Fitting a nanobody to a mixed surface on an S24-like peptidase

The site on this target, an S24-like peptidase from an unclassified Sarcina (possibly one domain of the protein), posed a problem of mixed chemistry. A helix rich in charged residues lay beside strands and loops carrying aliphatic side chains, serines and more charges. Any binder had to cover nonpolar surface without leaving polar groups cut off from both water and a partner. All structures and binding effects described here were computed, and none was measured.

Target sequence: MTFEDILARDGKLVYKTRGVSMEPMLRQNRDLVVIRVPSSRLKKYDVALYKRGDNYVLHRVVGVGDGHYLIRGDNTYTLEIVPDSAVIGVLDGFQRKGRQISADDRGYQTYVCLWDTVYPLRRCGFKCRRLAVRAARKLGILPVIKKMMGRS

Starting nanobody sequence: QVQLQESGGGLVQAGGSLRLSCAASGRTSGINVMGWFRQAPGKEREFVAAVYLVTGSTYNADSVKGRFTISRDNAKNTVSLQMNSLKPEDTAVYYCAALGYRRGSFGPRRYWGQGTQVTVSS

Modelled complex:
Amino acid sequence: MTFEDILARDGKLVYKTRGVSMEPMLRQNRDLVVIRVPSSRLKKYDVALYKRGDNYVLHRVVGVGDGHYLIRGDNTYTLEIVPDSAVIGVLDGFQRKGRQISADDRGYQTYVCLWDTVYPLRRCGFKCRRLAVRAARKLGILPVIKKMMGRS
Amino acid sequence: QVQLQESGGGLVQAGGSLRLSCAASGRTSGINVMGWFRQAPGKEREFVAAVYLVTGSTYNADSVKGRFTISRDNAKNTVSLQMNSLKPEDTAVYYCAALGYRRGSFGPRRYWGQGTQVTVSS
């Protein structure tokens, strides 16, 4: 039984997150996510559960277009264009240490706004790190850098 | 406060077709999924098919894939189930179902119709 079958039957899906793409907000081994069937088109900052090929992805809507969404993980730097038809659910809340936090919670909403606001700086830092690694490889010092980083 | 009215049930020979219809009335603005369940004598009620009212995406149980097609008409608040290649094991009471979400409510609310009998003779 697929996630979309459960959502269509029950109206709700609860599962444990995997991976790091929604850190720091959602962490594997810490959070259970509660997904509902969307009641309307998703809004900016909603977290969409959608299909990418045969995989399920849980990432944040950062833009709303005509017939599609612009979507990015909180801990990723690649924008994805996702058609409305690929979206099967939307984050309703998450459970952390036995407490439920709604997606409508004001503290959560404040975090989301701030996290998105500083995205250009986060992207710039990511690019600078990648450039530094590329330069180190070209100069033949990457093994030394990796050894020093691996010791920390 | 949502009322669901089924129609289109009846008796049909194996291999035949039927089309069920379900009209929703009352406070329907919060309904985001409509679909069908069925219950055969001595069995538990089982999921058949559903459609998302916002996107139009459809989902079918494995037992009816390729034979049953669910469709919607949002303007009329109706959902239809086209049942083709009917088998005696499809004999059941078919229930229209709707799922709704309200602001400030946790979890979905489910609404049921009265049911319509479908009998498939061999």

Residues are numbered sequentially along each chain, without an antibody numbering scheme. At the start, the nanobody's Asn32 and Val33 in CDR1 met the target's Val37. In CDR2, Ala50, Tyr52 and Tyr59 gathered around the target's helical Ala8, while Val54 lay against its serine-containing loop. Framework Phe37 and Phe47 touched the target's Arg9, and CDR3 reached its Arg9, Gly11, Lys12 and Arg36. Each step made one mutation in the best design so far, called the reference.

The first step put phenylalanine in place of Tyr52 in CDR2, and the predicted interface was far better than that of the starting design. Tyrosine had rested on the target's Ala8, Val37 and Ile88 and donated a hydrogen bond to the Ile88 backbone. Phenylalanine gave up that bond and lay against Leu7, Ala8 and Val37, while the binder's Phe106 gained a contact with the target's Ser102. Burying a hydroxyl costs it its water, and among these aliphatic side chains the hydrogen bond may not have repaid that cost. This design became the reference.

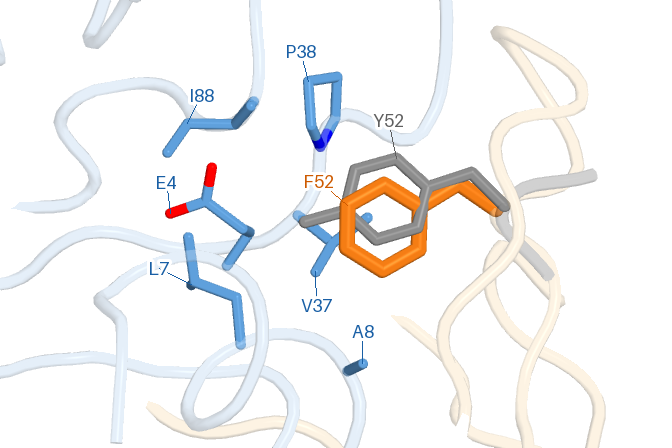
Phenylalanine in place of Tyr52, with the old side chain gray, the new one orange, and target residues including Leu7, Ala8, Val37 and Ile88 blue. In every panel, a dashed line is a polar contact in that particular model; the description keeps to bonds found in a majority of the models.

With valine in place of Tyr101 in CDR3, the nanobody probably bound about as well as the reference. Tyrosine had touched the target's Arg36 and hydrogen-bonded to its Asp104; valine lost the bond but touched Gly11 and Lys12 as well as Arg36. Elsewhere, the binder's Asn32 shifted its backbone hydrogen bond from the target's Val37 to Pro38, Ala50 lost contact with the target's Ala8, and the binder's Arg103 came near the like-charged Arg36. Gains and losses apparently balanced, and tyrosine stayed.

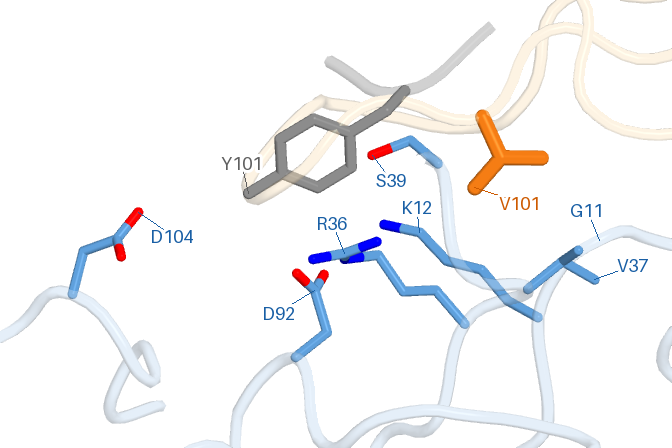
Valine in place of Tyr101, with the target's Gly11, Lys12, Arg36 and Asp104.

Glutamate in place of Arg103, also in CDR3, moved predicted binding sharply downward. Arginine had formed a salt bridge with the target's Asp104, and the mutation left two carboxylates close together. Exchanging attraction for repulsion was the likely cause, and a new hydrogen bond from the binder's Tyr101 to the backbone of the target's Gly11 did not compensate. The mutation was dropped.

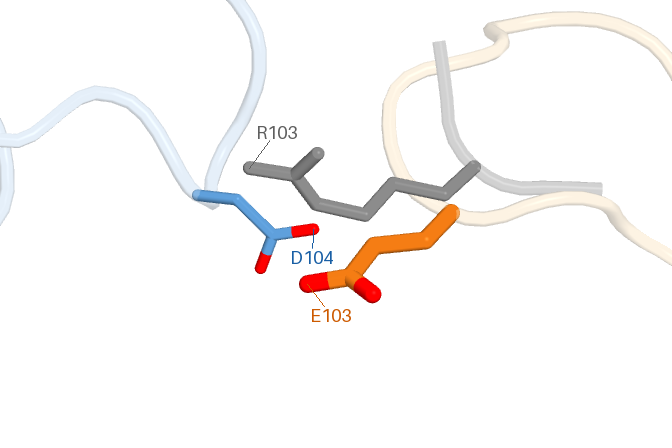
Glutamate in place of Arg103, with the target's Asp104.

Aspartate in place of Arg103 severely undermined the modelled interaction. This shorter acid made no stable contact with the target, and the binder's Phe106 lost touch with the target's Ser102. Since no close approach to Asp104 was needed for the decline, loss of the salt bridge probably mattered with both acids, beyond any direct repulsion. Arginine was retained.

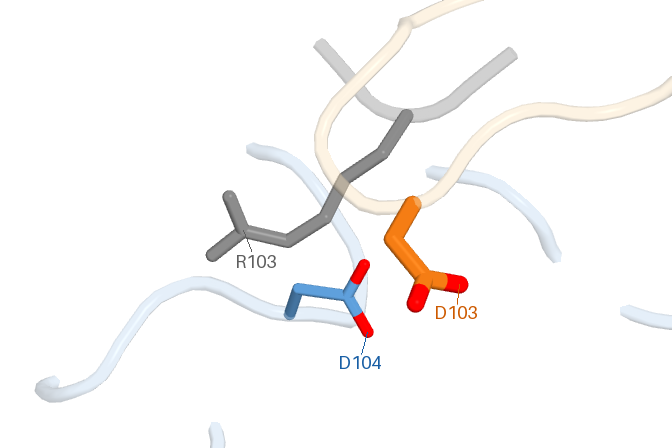
Aspartate in place of Arg103, with the target's Asp104.

After asparagine was put in place of Tyr59 in CDR2, the predicted interface was much less stable. The tyrosine ring had covered Glu4 and Ala8, one turn apart on the target's helix. The mutant could not be placed reliably on the target, so its contacts were unknown. A short polar amide presumably could not replace that broad ring, and the reference stood.

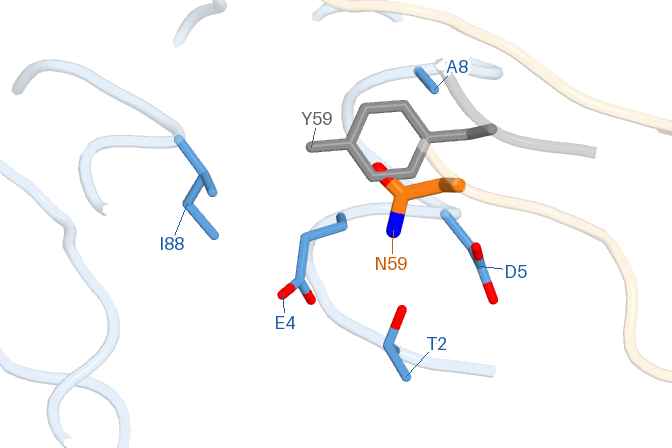
Asparagine in place of Tyr59, with target residues including Glu4, Asp5 and Ala8.

The computed effect of histidine in place of Phe52 was strongly detrimental. Phenylalanine had nestled among the target's Leu7, Ala8 and Val37, whereas histidine yielded no dependable binding arrangement. Its ring is smaller and carries two nitrogens that need polar partners. Together with the tyrosine result, this suggested that the position favored a wholly nonpolar ring, and phenylalanine remained.

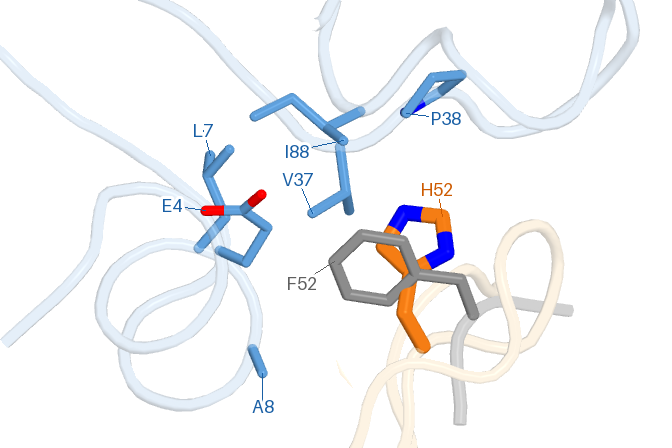
Histidine in place of Phe52, with target residues including Leu7, Ala8, Val37 and Ile88.

Aspartate in place of Val33 in CDR1 gave an interface likely to be far worse than that of the reference. The binder's valine had made a hydrophobic contact with the target's Val37; with aspartate, the position of the nanobody became uncertain. A carboxylate is costly to strip of water, and a valine neighbor could offer nothing in return, which may explain the loss. The mutation was discarded.

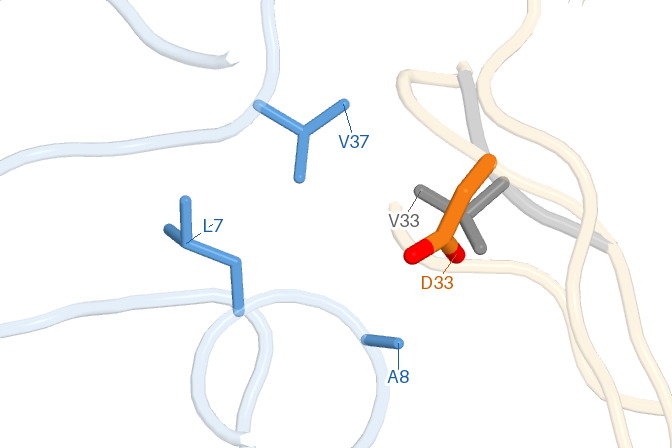
Aspartate in place of Val33, with the target's Leu7, Ala8 and Val37.

Relative to the reference, a nanobody with serine in place of Arg110 in CDR3 probably bound much more poorly. Arginine had hydrogen-bonded to the backbone of the target's Arg9, near the end of the helix, where carbonyl groups often lack partners. The serine variant gave no trustworthy complex. Serine can donate a hydrogen bond but was probably too short to make this one, and it was not adopted.

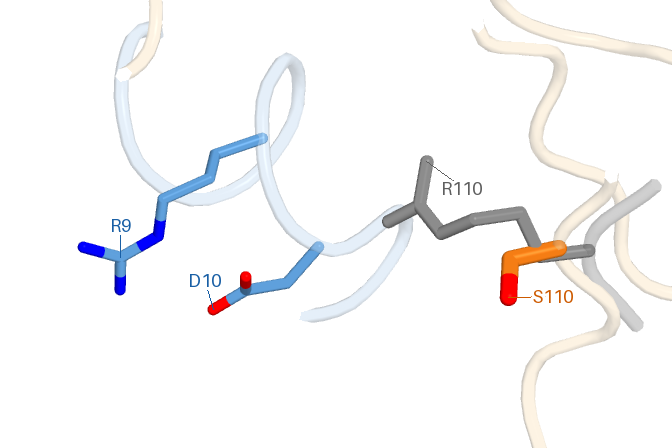
Serine in place of Arg110, with the target's Arg9 and Asp10.

In the model, aspartate in place of Arg110 sent binding steeply downward. The reference's bond to the target's Arg9 backbone again gave way to an uncertain placement. Aspartate cannot normally donate to a carbonyl, and the target's nearby Asp10 might also have repelled it. Because neutral serine had fared badly too, the simpler inference was a need for arginine's long, positively charged donor. Arg110 stayed.

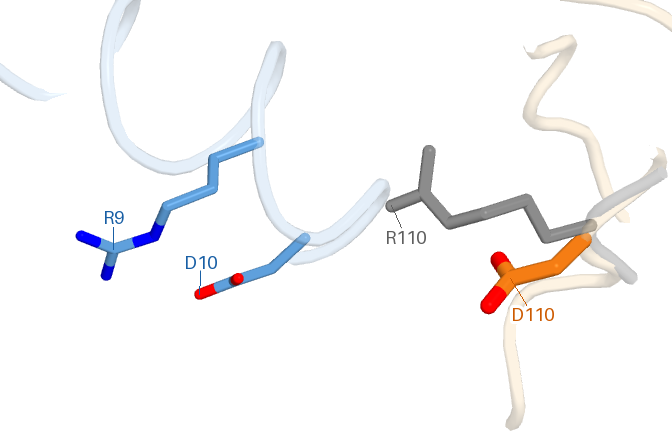
Aspartate in place of Arg110, with the target's Arg9 and Asp10.

Lysine in place of Tyr101 left the predicted interaction essentially undisturbed. It gave up tyrosine's contact with the target's Arg36 and its hydrogen bond to Asp104, and only grazed Ser39. With an aromatic, a branched and a charged residue all performing similarly, those tyrosine contacts appeared dispensable in this reference, which was kept.

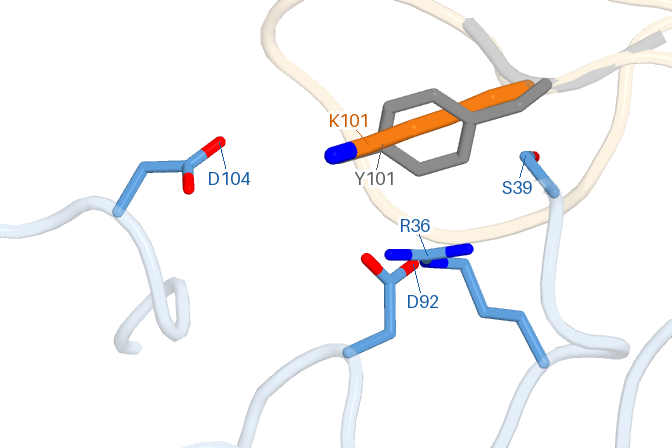
Lysine in place of Tyr101, with target residues including Arg36, Ser39 and Asp104.

With phenylalanine in place of Val33, the modelled interface was far less stable. Valine had fitted against the target's Val37, but no convincing fit emerged for the larger ring. Nonpolar character alone was therefore insufficient. The aspartate and phenylalanine results together suggested a snug space suited to a small hydrophobic residue, and valine was retained.

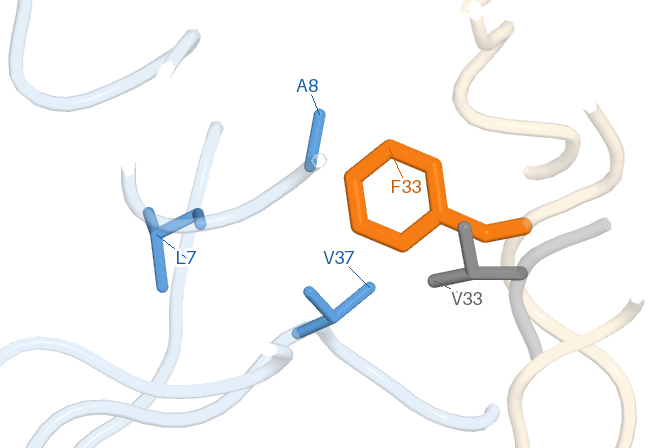
Phenylalanine in place of Val33, with the target's Leu7, Ala8 and Val37.

The predicted effect of leucine in place of Val54 in CDR2 was favorable. Valine had touched the target's Ser39 and Ser40, while leucine touched Pro38 and Ser40. Its extra length plausibly let it reach the nonpolar proline ring, a better partner for an aliphatic side chain than serine. The design carrying Phe52 and Leu54 became the reference.

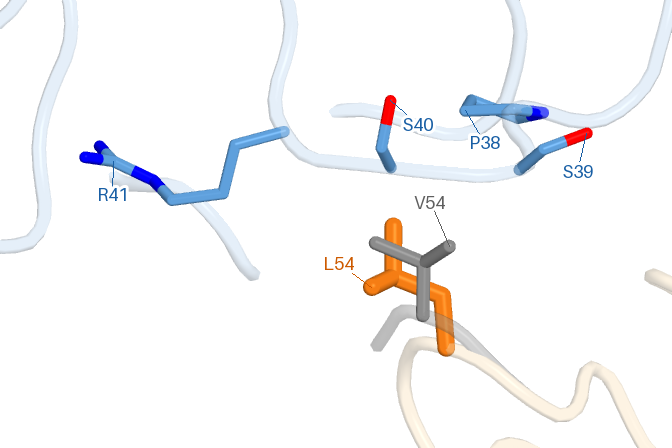
Leucine in place of Val54, with the target's Pro38, Ser39, Ser40 and Arg41.

Alanine in place of Asn32 in CDR1 produced an interface likely to be better than that of the reference. Asparagine had touched the target's Val37 and Ser39 and hydrogen-bonded to the Val37 backbone. Alanine kept both contacts without the bond. The binder's Tyr101 now lay against Val37 and bonded to its backbone instead, and Leu99 gained a contact with the target's Asp10. The smaller side chain may have made room for CDR3 to settle closer. Ala32 joined Phe52 and Leu54 in the new reference.

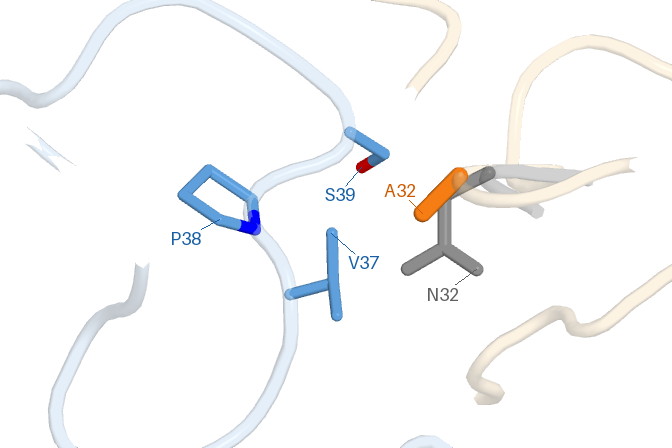
Alanine in place of Asn32, with the target's Val37, Pro38 and Ser39.

With isoleucine in place of Leu99 in CDR3, binding was probably the same as in the reference. Leucine had touched the target's Asp10, and isoleucine touched Gly11 as well. The two isomers offer similar nonpolar surface, and the extra contact evidently added little. Leucine was kept.

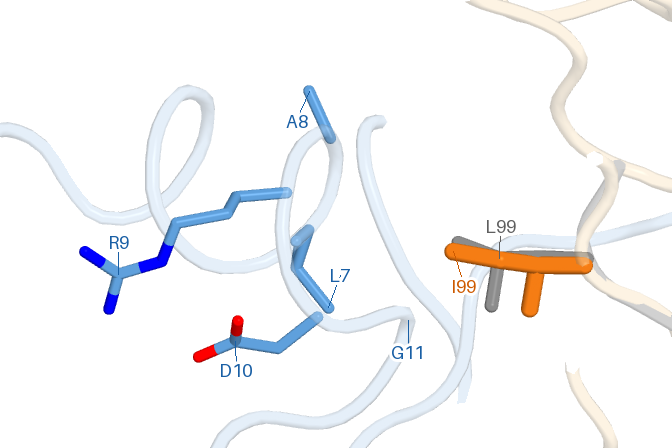
Isoleucine in place of Leu99, with target residues including Asp10 and Gly11.

Threonine in place of Ala32 moved computed binding downward. Like alanine, it touched the target's Val37 and Ser39, but the binder's Tyr101 lost both its contact and its hydrogen bond with Val37. A regained salt bridge between the binder's Arg103 and the target's Asp104 did not make up the difference. Asparagine and threonine, both larger and more polar than alanine, each seemed to keep Tyr101 away from Val37, and alanine remained.

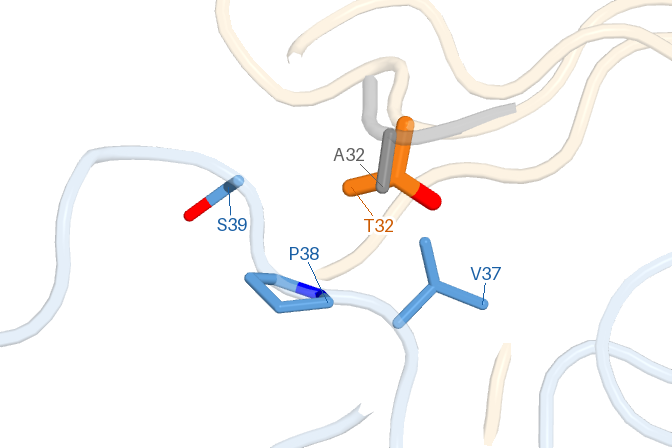
Threonine in place of Ala32, with the target's Val37, Pro38 and Ser39.

Phenylalanine in place of Ala50 in CDR2 greatly undermined the predicted interaction. Both residues touched the target's Ala8, but with the larger one the binder's Phe47 lost Ala8 and Arg9, and Phe52 lost Leu7. The ring probably acted as a wedge, holding its neighbors off the helix. The mutation was dropped.

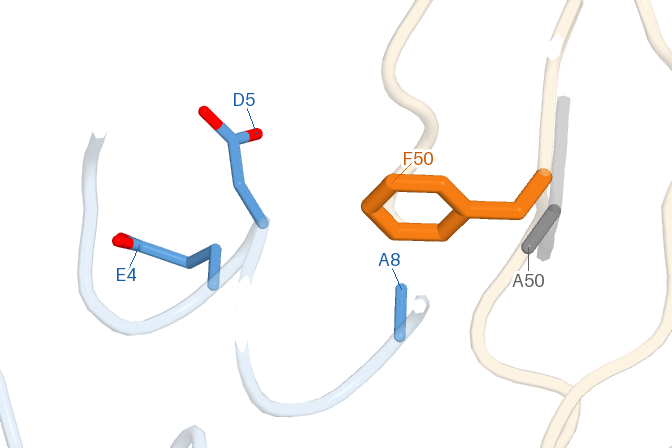
Phenylalanine in place of Ala50, with the target's Glu4, Asp5 and Ala8.

After leucine was put in place of Phe106 in CDR3, the interface was plausibly as stable as before in the model. Phenylalanine had spread over the target's Val34, Gly93, Gln100 and Ser102, whereas leucine touched Asp92 and Gln100. The contacts did not explain why the reduced coverage cost so little. The reference was unchanged.

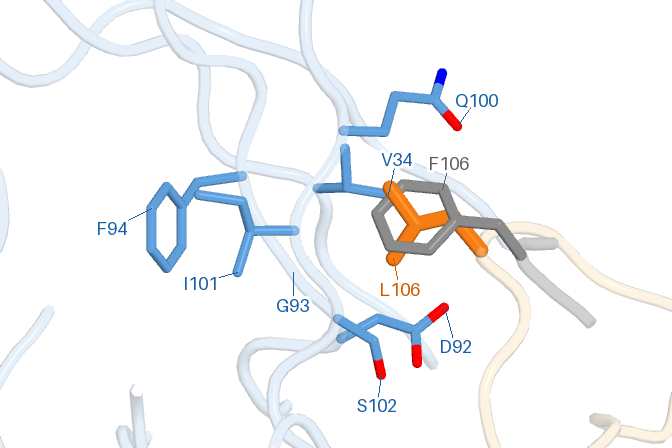
Leucine in place of Phe106, with target residues including Val34, Asp92, Gly93, Gln100 and Ser102.

The computed effect of methionine in place of Ile31 in CDR1 was about neutral. Either side chain only brushed the target's Ser39. The binder's Phe106 gained a contact with the target's Ile101, while Leu99 lost its contact with Asp10. Position 31 seemed too peripheral for this exchange to matter, and isoleucine stayed.

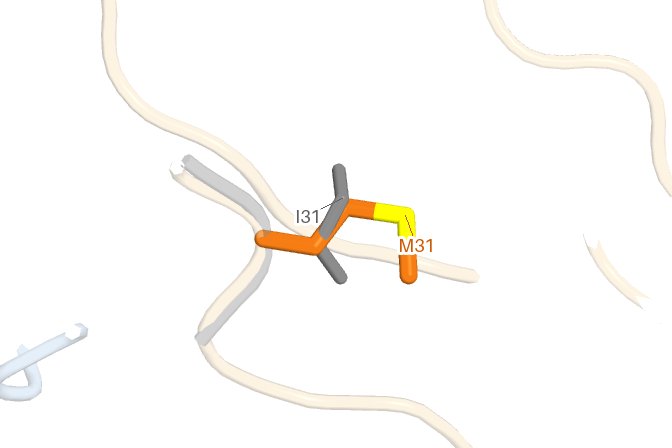
Methionine in place of Ile31, with no target residue near enough to be drawn.

The best design overall carried alanine in place of Asn32, phenylalanine in place of Tyr52 and leucine in place of Val54. It was predicted to bind far better than the starting nanobody, and its interface was modelled with confidence.

Final nanobody sequence: QVQLQESGGGLVQAGGSLRLSCAASGRTSGIAVMGWFRQAPGKEREFVAAVFLLTGSTYNADSVKGRFTISRDNAKNTVSLQMNSLKPEDTAVYYCAALGYRRGSFGPRRYWGQGTQVTVSS

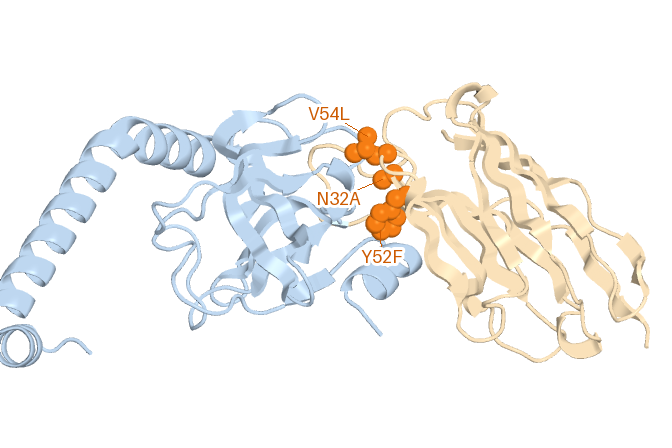
The whole final complex, with the target pale blue, the nanobody pale orange, and the side chains that differ from the start as orange spheres.

For this target, the predictions favored a closely fitted nonpolar center over its Leu7, Ala8, Val37 and Ile88. On the binder, that meant phenylalanine at 52, a compact valine at 33, alanine at 50 to let its neighbors reach the helix, and the broad ring of Tyr59 over the target's Glu4 and Ala8. Along the target's loop from Val37 to Arg41, they favored alanine at binder position 32 and the longer reach of leucine at 54.

Around this center, they favored arginine at binder position 110, bonded to the target's Arg9 backbone, and arginine over either acid at 103, although its salt bridge to the target's Asp104 was not present in every good design. Binder positions 31, 99, 101 and 106 tolerated the replacements tried, though 101 was varied only before it acquired its bond to the target's Val37. The changes to avoid, according to the predictions, were bulky rings at 33 or 50, polar side chains at 32, 33 or 52, a short amide at 59, acids at 103 or 110, and serine at 110.